# Substitutions in a nanobody against a plasmid stabilization protein

A phenylalanine on a β-strand marked the binding site on the target, a plasmid stabilization protein from Cyanophyceae. Beside it, helices presented both aliphatic and charged side chains. All structures were modelled, and every reported effect on binding was calculated rather than measured.

Target sequence: MQVEFRKTFKQDLRDIKDRKVLERIRAAIEEVENASSLLSVANVKSIQGHVGYYRIRIGDFRLGLYLDKSVVAFVRVLHRKEMYRYFP

Starting nanobody (VHH), numbered sequentially along the chain: QVQLQESGGGLVQPGGSLTLSCAASGYTDSINTMGWFRQAPGKENEGVAAIIIIFNRTTYADSVKGRFTISRDNAKDTVYLRMNSLKPEDTAIYYCASKSSVKSIFGGFDYWGQGTQVTVSS

Backbone model:
Amino acid sequence: MQVEFRKTFKQDLRDIKDRKVLERIRAAIEEVENASSLLSVANVKSIQGHVGYYRIRIGDFRLGLYLDKSVVAFVRVLHRKEMYRYFP
Amino acid sequence: QVQLQESGGGLVQPGGSLTLSCAASGYTDSINTMGWFRQAPGKENEGVAAIIIIFNRTTYADSVKGRFTISRDNAKDTVYLRMNSLKPEDTAIYYCASKSSVKSIFGGFDYWGQGTQVTVSS
């Protein structure tokens, strides 16, 4: 699938210093790039009440996604405690 | 559309140093990985160094590890290749390239510069 990165995602990513977490995030993005549908990606769930919004679980972190047609926007990457507050 | 412009090539003695620059223009928000490639006469194009910008992660060909350094100016859409301890085998046309992918491999680059000649000779 085609991917793009929102400014908010790039900003969130700079705050993550754990190299193992960063590599897992990179690998998850690569998995989305290689996938033919978002539902085939590991640890993906839709966000209830928000059509087109999804999240990927990576340990204590969550990737916030928006799917428009066949383009996946990476919107946020937040700790699970913060994700509910700030995404969508 | 992305345009890439290399500069800094030239003639240098074995053991010398040279720094290449690549300036990106156009729709640079789509650039997530930049890299350097080279092609020597009679040889195939090979990856030299790449940086995945949003992860600040670098990758090098084994033949240049410890001698070459890729870096980026955060204030500009410019990447550099600092080449130290140059050998005759490093003689090639060096190309800058960019892609939107965050894959760490040297494949799938979308945009290419025109190239800059580096010649290492005694």

In the starting model, binder N32 in CDR1 rested against that phenylalanine, target F5. In CDR2, I54 contacted target F5, K10 and L13, while F55 lay against target L13, L22, I25, R26 and I29. Binder R57 formed a salt bridge with target E23 but sat near the like-charged target R26. In CDR3, V102 contacted target F5 and I29, and S101 and K103 hydrogen-bonded to target E33 and N34, respectively. All substitutions were in the binder.

## Step 1: I54M/V102H

I54M/V102H was predicted to destabilize the complex. Methionine kept the isoleucine's contacts and also reached target F9. Histidine stayed against target F5 and I29 but lost the backbone hydrogen bond to target R26, and binder K103 left target E30. A polar ring may have suited this nonpolar patch poorly.

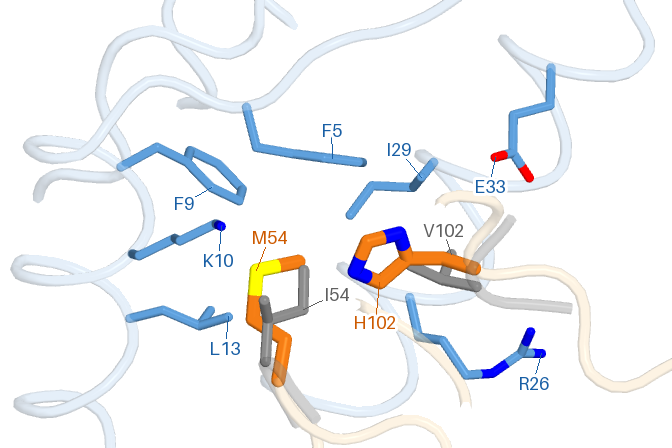
I54M/V102H near target F5, F9, L13 and I29, with old side chains gray, new ones orange and target residues blue. Here and below, any dashes link polar atoms that lie close in one sampled model; the discussion ignores those that don't recur across predictions.

## Step 2: I54Y/F55H

I54Y/F55H ranked far below the starting design, with no reliable binding geometry. Tyrosine may have crowded target F5 and L13, or histidine may have been too polar for the aliphatic surface beneath binder F55.

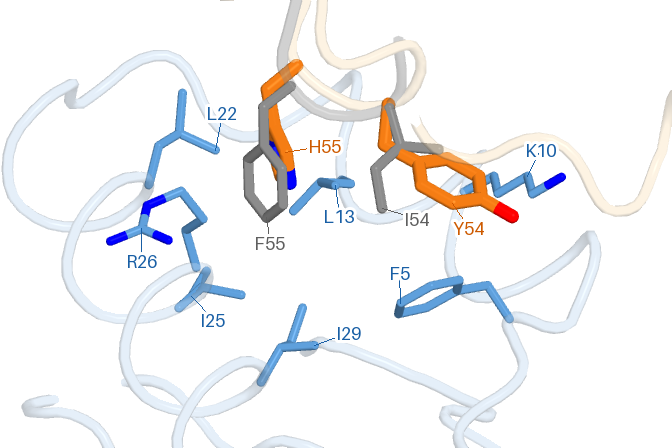
I54Y/F55H laid onto the earlier pose, near target F5, L13, I25 and I29.

## Step 3: N32L/V102W

N32L/V102W produced a large predicted loss. Leucine still met target F5. Tryptophan spread onto target R26 and E30 but lacked the valine's backbone hydrogen bonds, and binder F55 withdrew from target L22 and I25. The bulky indole may have disturbed the seating of both loops, outweighing a new salt bridge from binder K103 to target E33.

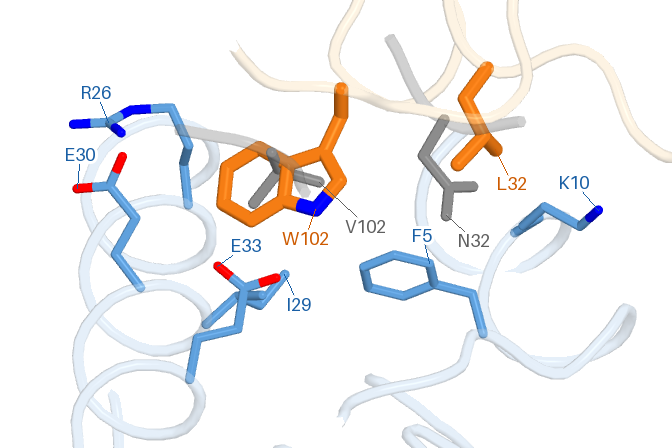
N32L/V102W near target F5, R26, I29 and E30.

## Step 4: I54F/S101K

With I54F/S101K, predicted affinity fell sharply, and the nanobody could not be placed with confidence. Lysine might have paired with target E33, the serine's former partner, but either its length or the aromatic ring at binder position 54 could have obstructed the fit.

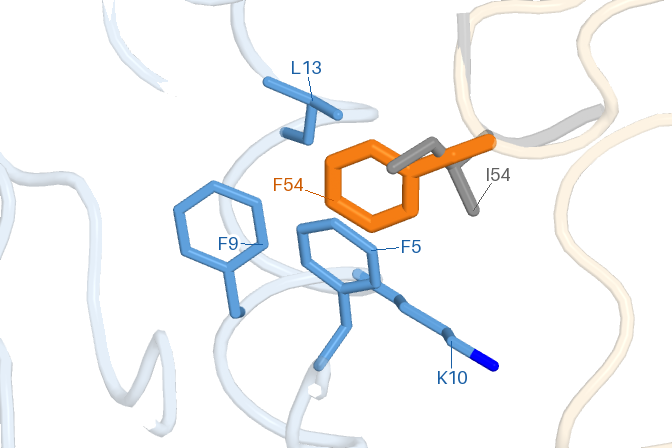
I54F laid onto the earlier pose, near target F5, F9, K10 and L13.

## Step 5: S100I/V102F

S100I/V102F was computed to be strongly unfavorable. Binder S100 in CDR3 had only grazed the target, and isoleucine found no lasting contact. Phenylalanine stayed on target F5 and I29 but lost the backbone hydrogen bond to target R26. Binder K103 traded its contacts with target E30 and N34 for a backbone bond to E33, suggesting that added bulk shifted the loop.

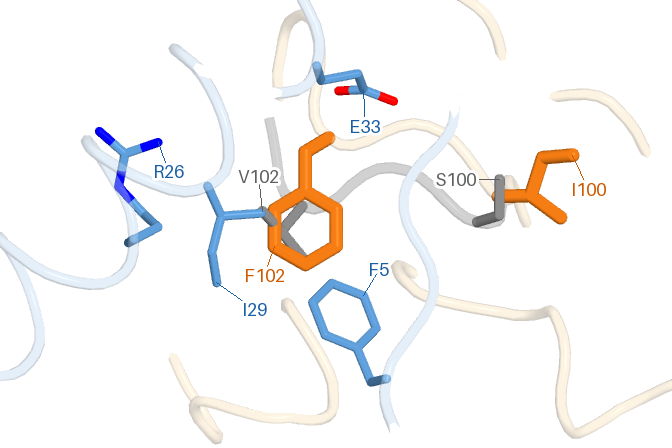
S100I/V102F near target F5, R26, I29 and E33.

## Step 6: I54V/S100E

I54V/S100E ranked much lower than the starting design. Valine, one carbon shorter than isoleucine, retained target L13 but no longer reached F5 or K10. Glutamate merely brushed target Q2, V3 and the like-charged E33. Lost packing and charge repulsion were both plausible causes.

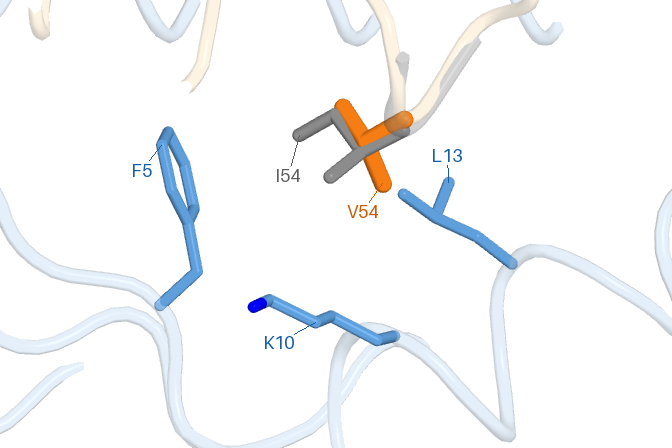
I54V near target F5, K10 and L13.

## Step 7: S101G/V102I

S101G/V102I was predicted to stabilize the complex and became the running best. Glycine gave up the serine's hydrogen bond to target E33. Isoleucine lost the backbone bond to target R26 but extended its packing from F5 and I29 to R26 and E30. New backbone hydrogen bonds joined binder D29 to target K10 and binder K103 to target E33. A slightly larger aliphatic group may have filled the site better, perhaps aided by glycine's flexibility.

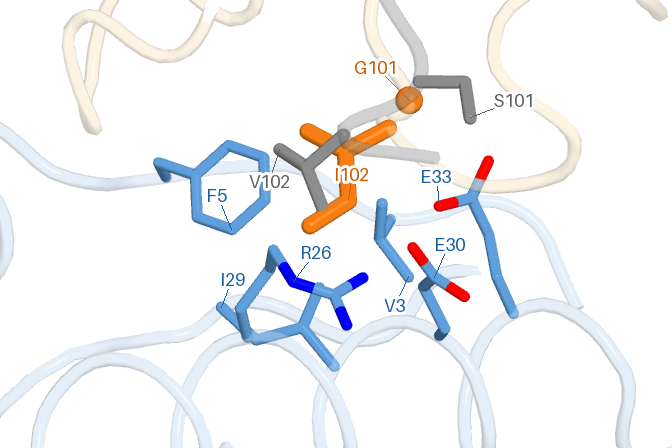
S101G/V102I near target F5, R26, I29, E30 and E33.

## Step 8: D29Y/G101L

Predicted affinity dropped steeply with D29Y/G101L, which yielded no dependable model of the complex. Tyrosine removed a CDR1 negative charge near target K7 and K10, while leucine added bulk where glycine had skimmed target V3 and E33. Either could have been responsible.

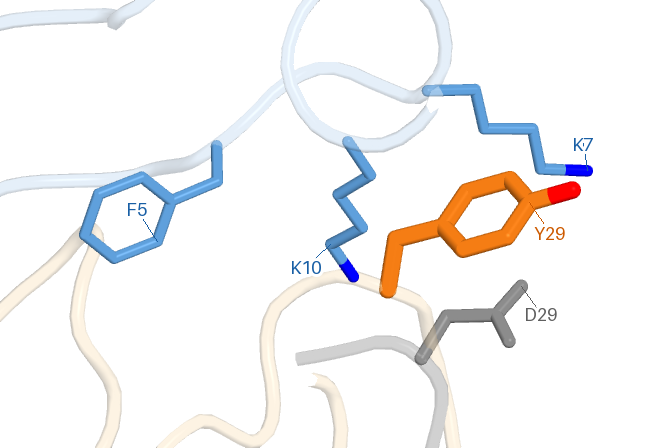
D29Y laid onto the earlier pose, near target F5, K7 and K10.

## Step 9: R57I/F109Y

R57I/F109Y brought a predicted gain and was carried forward. The arginine had lain against target R26, whereas isoleucine made only glancing contact, plausibly relieving repulsion between positive charges. Binder N32 also gained a hydrogen bond to target K10. Position 109 in CDR3 made no persistent target contact before or after, so its contribution was unclear.

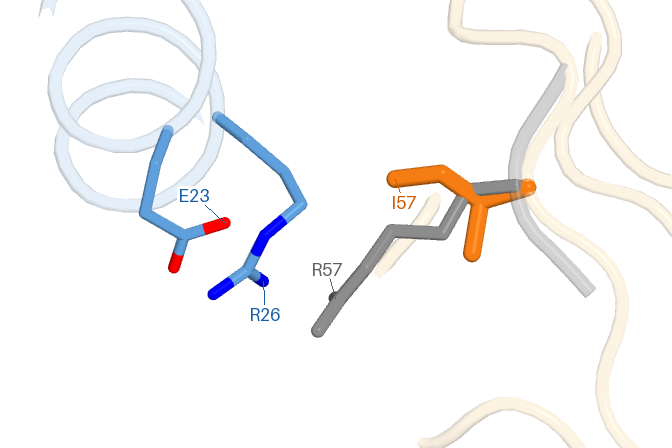
R57I near target E23 and R26.

## Step 10: F55E/S100L

F55E/S100L ranked far below the running best, and its placement was uncertain. Glutamate replaced a ring that had covered target L13, I25 and I29, where burying a charge would probably be costly. The effect of leucine at the peripheral binder position 100 could not be separated.

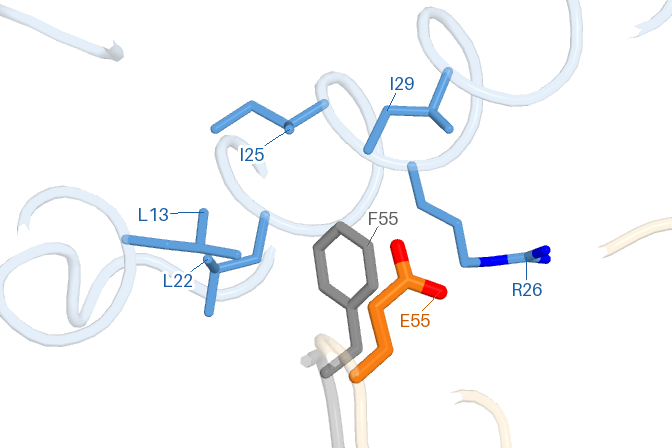
F55E near target L13, L22, I25, R26 and I29.

## Step 11: D29M/I54P

D29M/I54P was computed to be unfavorable. Methionine lost the aspartate's salt bridge to target K7 and backbone hydrogen bond to target K10. Proline retained target F5 and K10 but not L13, and binder I102 left target E30. New packing of binder I52 and I57 on target R26 apparently did not compensate.

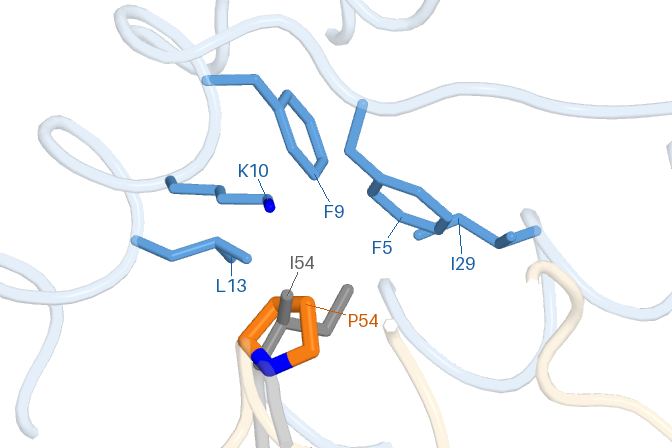
I54P near target F5, K10 and L13.

## Step 12: S100P/K103A

Predicted affinity rose with S100P/K103A, making it the running best. Proline, like serine, only skirted target V3 and F5. Alanine lost the hydrogen bond to target N34 but preserved the packing on E30 and E33 and the backbone bond to E33. Binder D29 lost its salt bridge to target K7, and binder I102 left target R26. The contacts did not explain the gain, although proline may have stiffened CDR3 in a suitable shape.

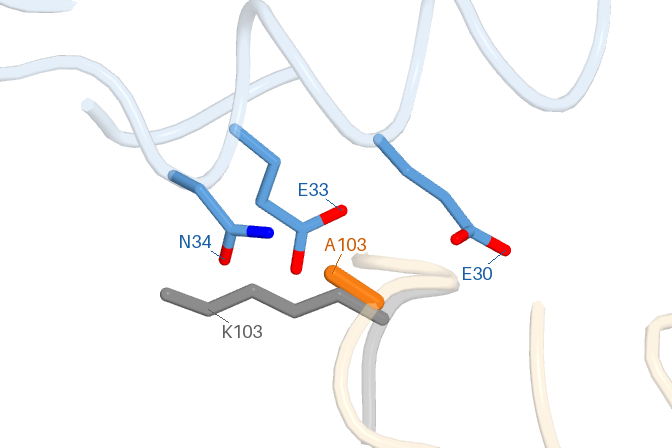
K103A near target E30, E33 and N34.

## Step 13: I52Y/I102Q

I52Y/I102Q was predicted to destabilize the complex markedly. Tyrosine gave CDR2 a new contact with target R26. Glutamine hydrogen-bonded to the same arginine but abandoned the isoleucine's packing on target F5, I29 and E30. The nanobody shifted, bringing binder Y27 to target E4 and breaking the CDR1 hydrogen bonds to target K10. The new contacts seemed a poor substitute for nonpolar burial.

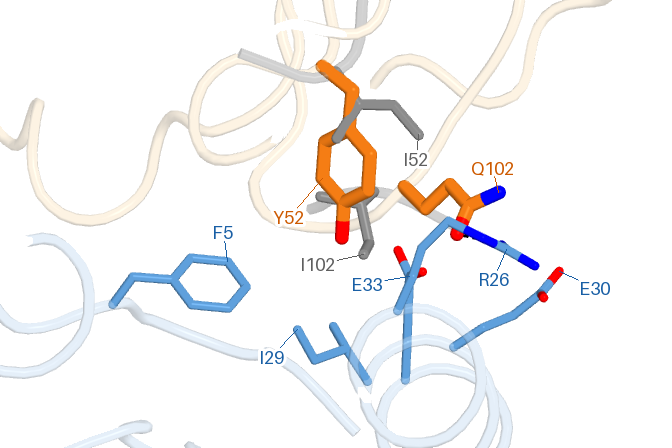
I52Y/I102Q near target F5, R26, I29 and E30.

## Step 14: I102F/A103L

A large predicted loss followed I102F/A103L. Phenylalanine kept the isoleucine's partners, while leucine exchanged target E30 for N34. These modest contact changes did not account for the size of the loss, though the larger side chains may have strained the fit against the helix.

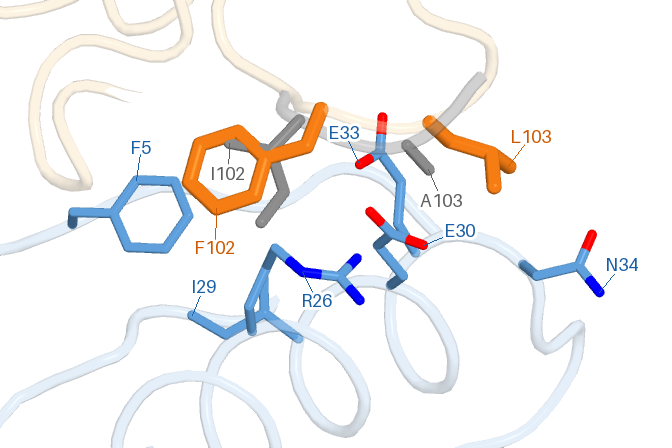
I102F/A103L near target F5, I29, E30, E33 and N34.

## Step 15: D29H/F55D

D29H/F55D was computed to be highly unfavorable. Histidine retained the backbone hydrogen bond to target K10. Aspartate formed a salt bridge with target R26 but uncovered L13, L22, I25 and I29, and binder I102 lost target F5. An ion pair probably could not replace so much hydrophobic packing.

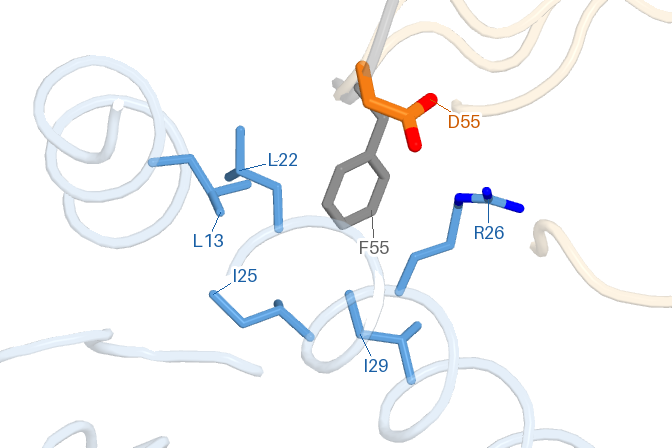
F55D near target L13, L22, I25, R26 and I29.

## Step 16: I102R/A103S

I102R/A103S ranked much lower than the running best and gave no trustworthy binding mode. Serine was a small change beside target E30 and E33. Arginine was the likelier cause, putting a long, charged side chain where isoleucine had met target F5 and I29.

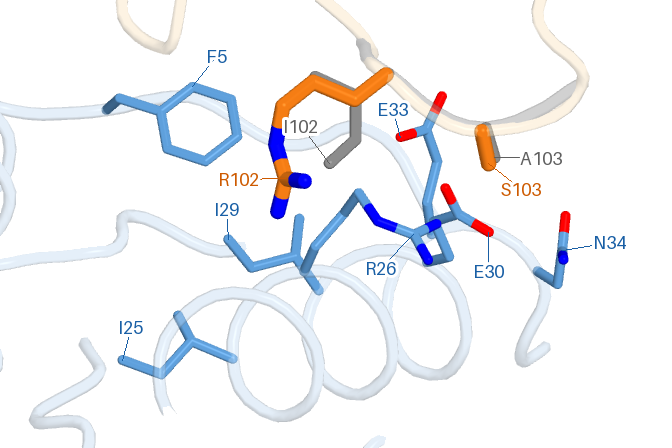
I102R/A103S laid onto the earlier pose, near target F5, I29, E30 and E33.

## Step 17: N32R/I102V

For N32R/I102V, predicted affinity fell substantially, and the docking was unresolved. Valine had been accommodated at position 102 in the starting design, so suspicion fell mainly on arginine, which replaced a hydrogen-bond partner of target K10 with a potentially repulsive charge.

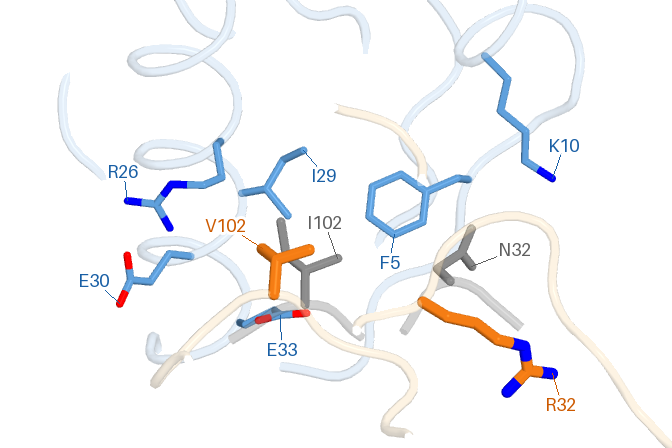
N32R/I102V near target F5, K10 and I29.

## Step 18: G101S/I102D

G101S/I102D caused a large predicted loss, with no convincing placement on the target. Serine restored the starting residue. Aspartate was the more probable cause, since it removed nonpolar surface from target F5 and I29 and brought negative charge near target E30 and E33.

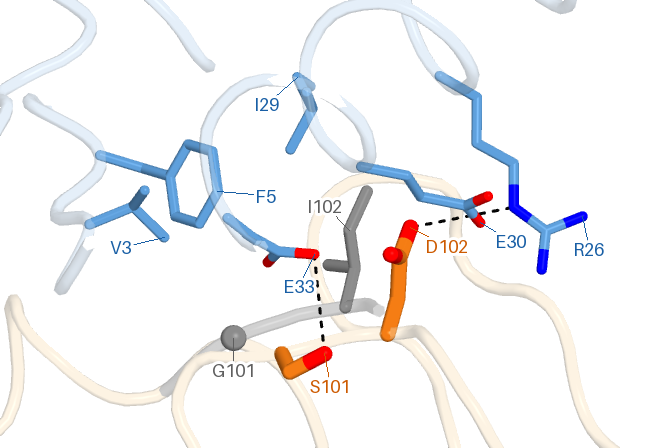
G101S/I102D near target F5, I29, E30 and E33.

## Final design and preferences of the target

The best design overall, from step 12, carried R57I/S100P/S101G/V102I/K103A/F109Y. It ranked far above the starting nanobody, and its interface was modelled with confidence.

Final sequence: QVQLQESGGGLVQPGGSLTLSCAASGYTDSINTMGWFRQAPGKENEGVAAIIIIFNITTYADSVKGRFTISRDNAKDTVYLRMNSLKPEDTAIYYCASKPGIASIFGGYDYWGQGTQVTVSS

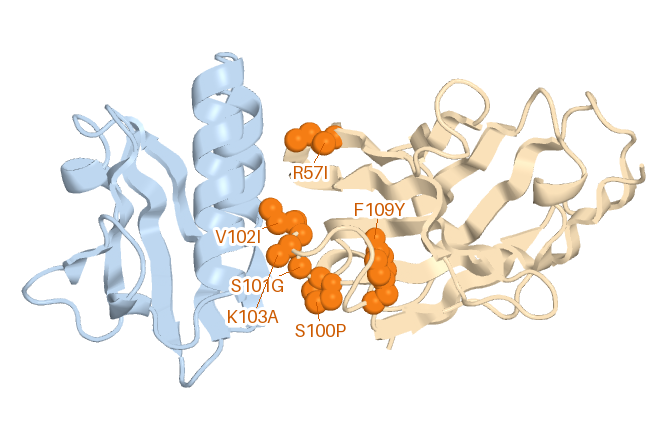
The final complex, with the target pale blue, the binder pale orange and side chains differing from the start as orange spheres.

Because substitutions came in pairs, individual preferences remained inferences. The predictions favored a hydrophobic center built from three binder residues: an aromatic F55 over target L13, L22, I25 and I29, a medium-sized aliphatic I54 spanning target F5, K10 and L13, and a branched I102 against target F5, I29 and E30.

At the rim, they favored retaining the compact, polar binder D29 and N32 beside target K10, and an uncharged residue at binder position 57 near target R26. In CDR3, they favored proline at 100 and small residues at 101 and 103, with the backbone of 102 and 103 hydrogen-bonding to target E33.

The predicted losses argued against acidic residues at binder position 55, aromatic, polar or charged residues at 102, and bulkier or shorter replacements at 54. New salt bridges and hydrogen bonds did not rescue variants that gave up the central packing.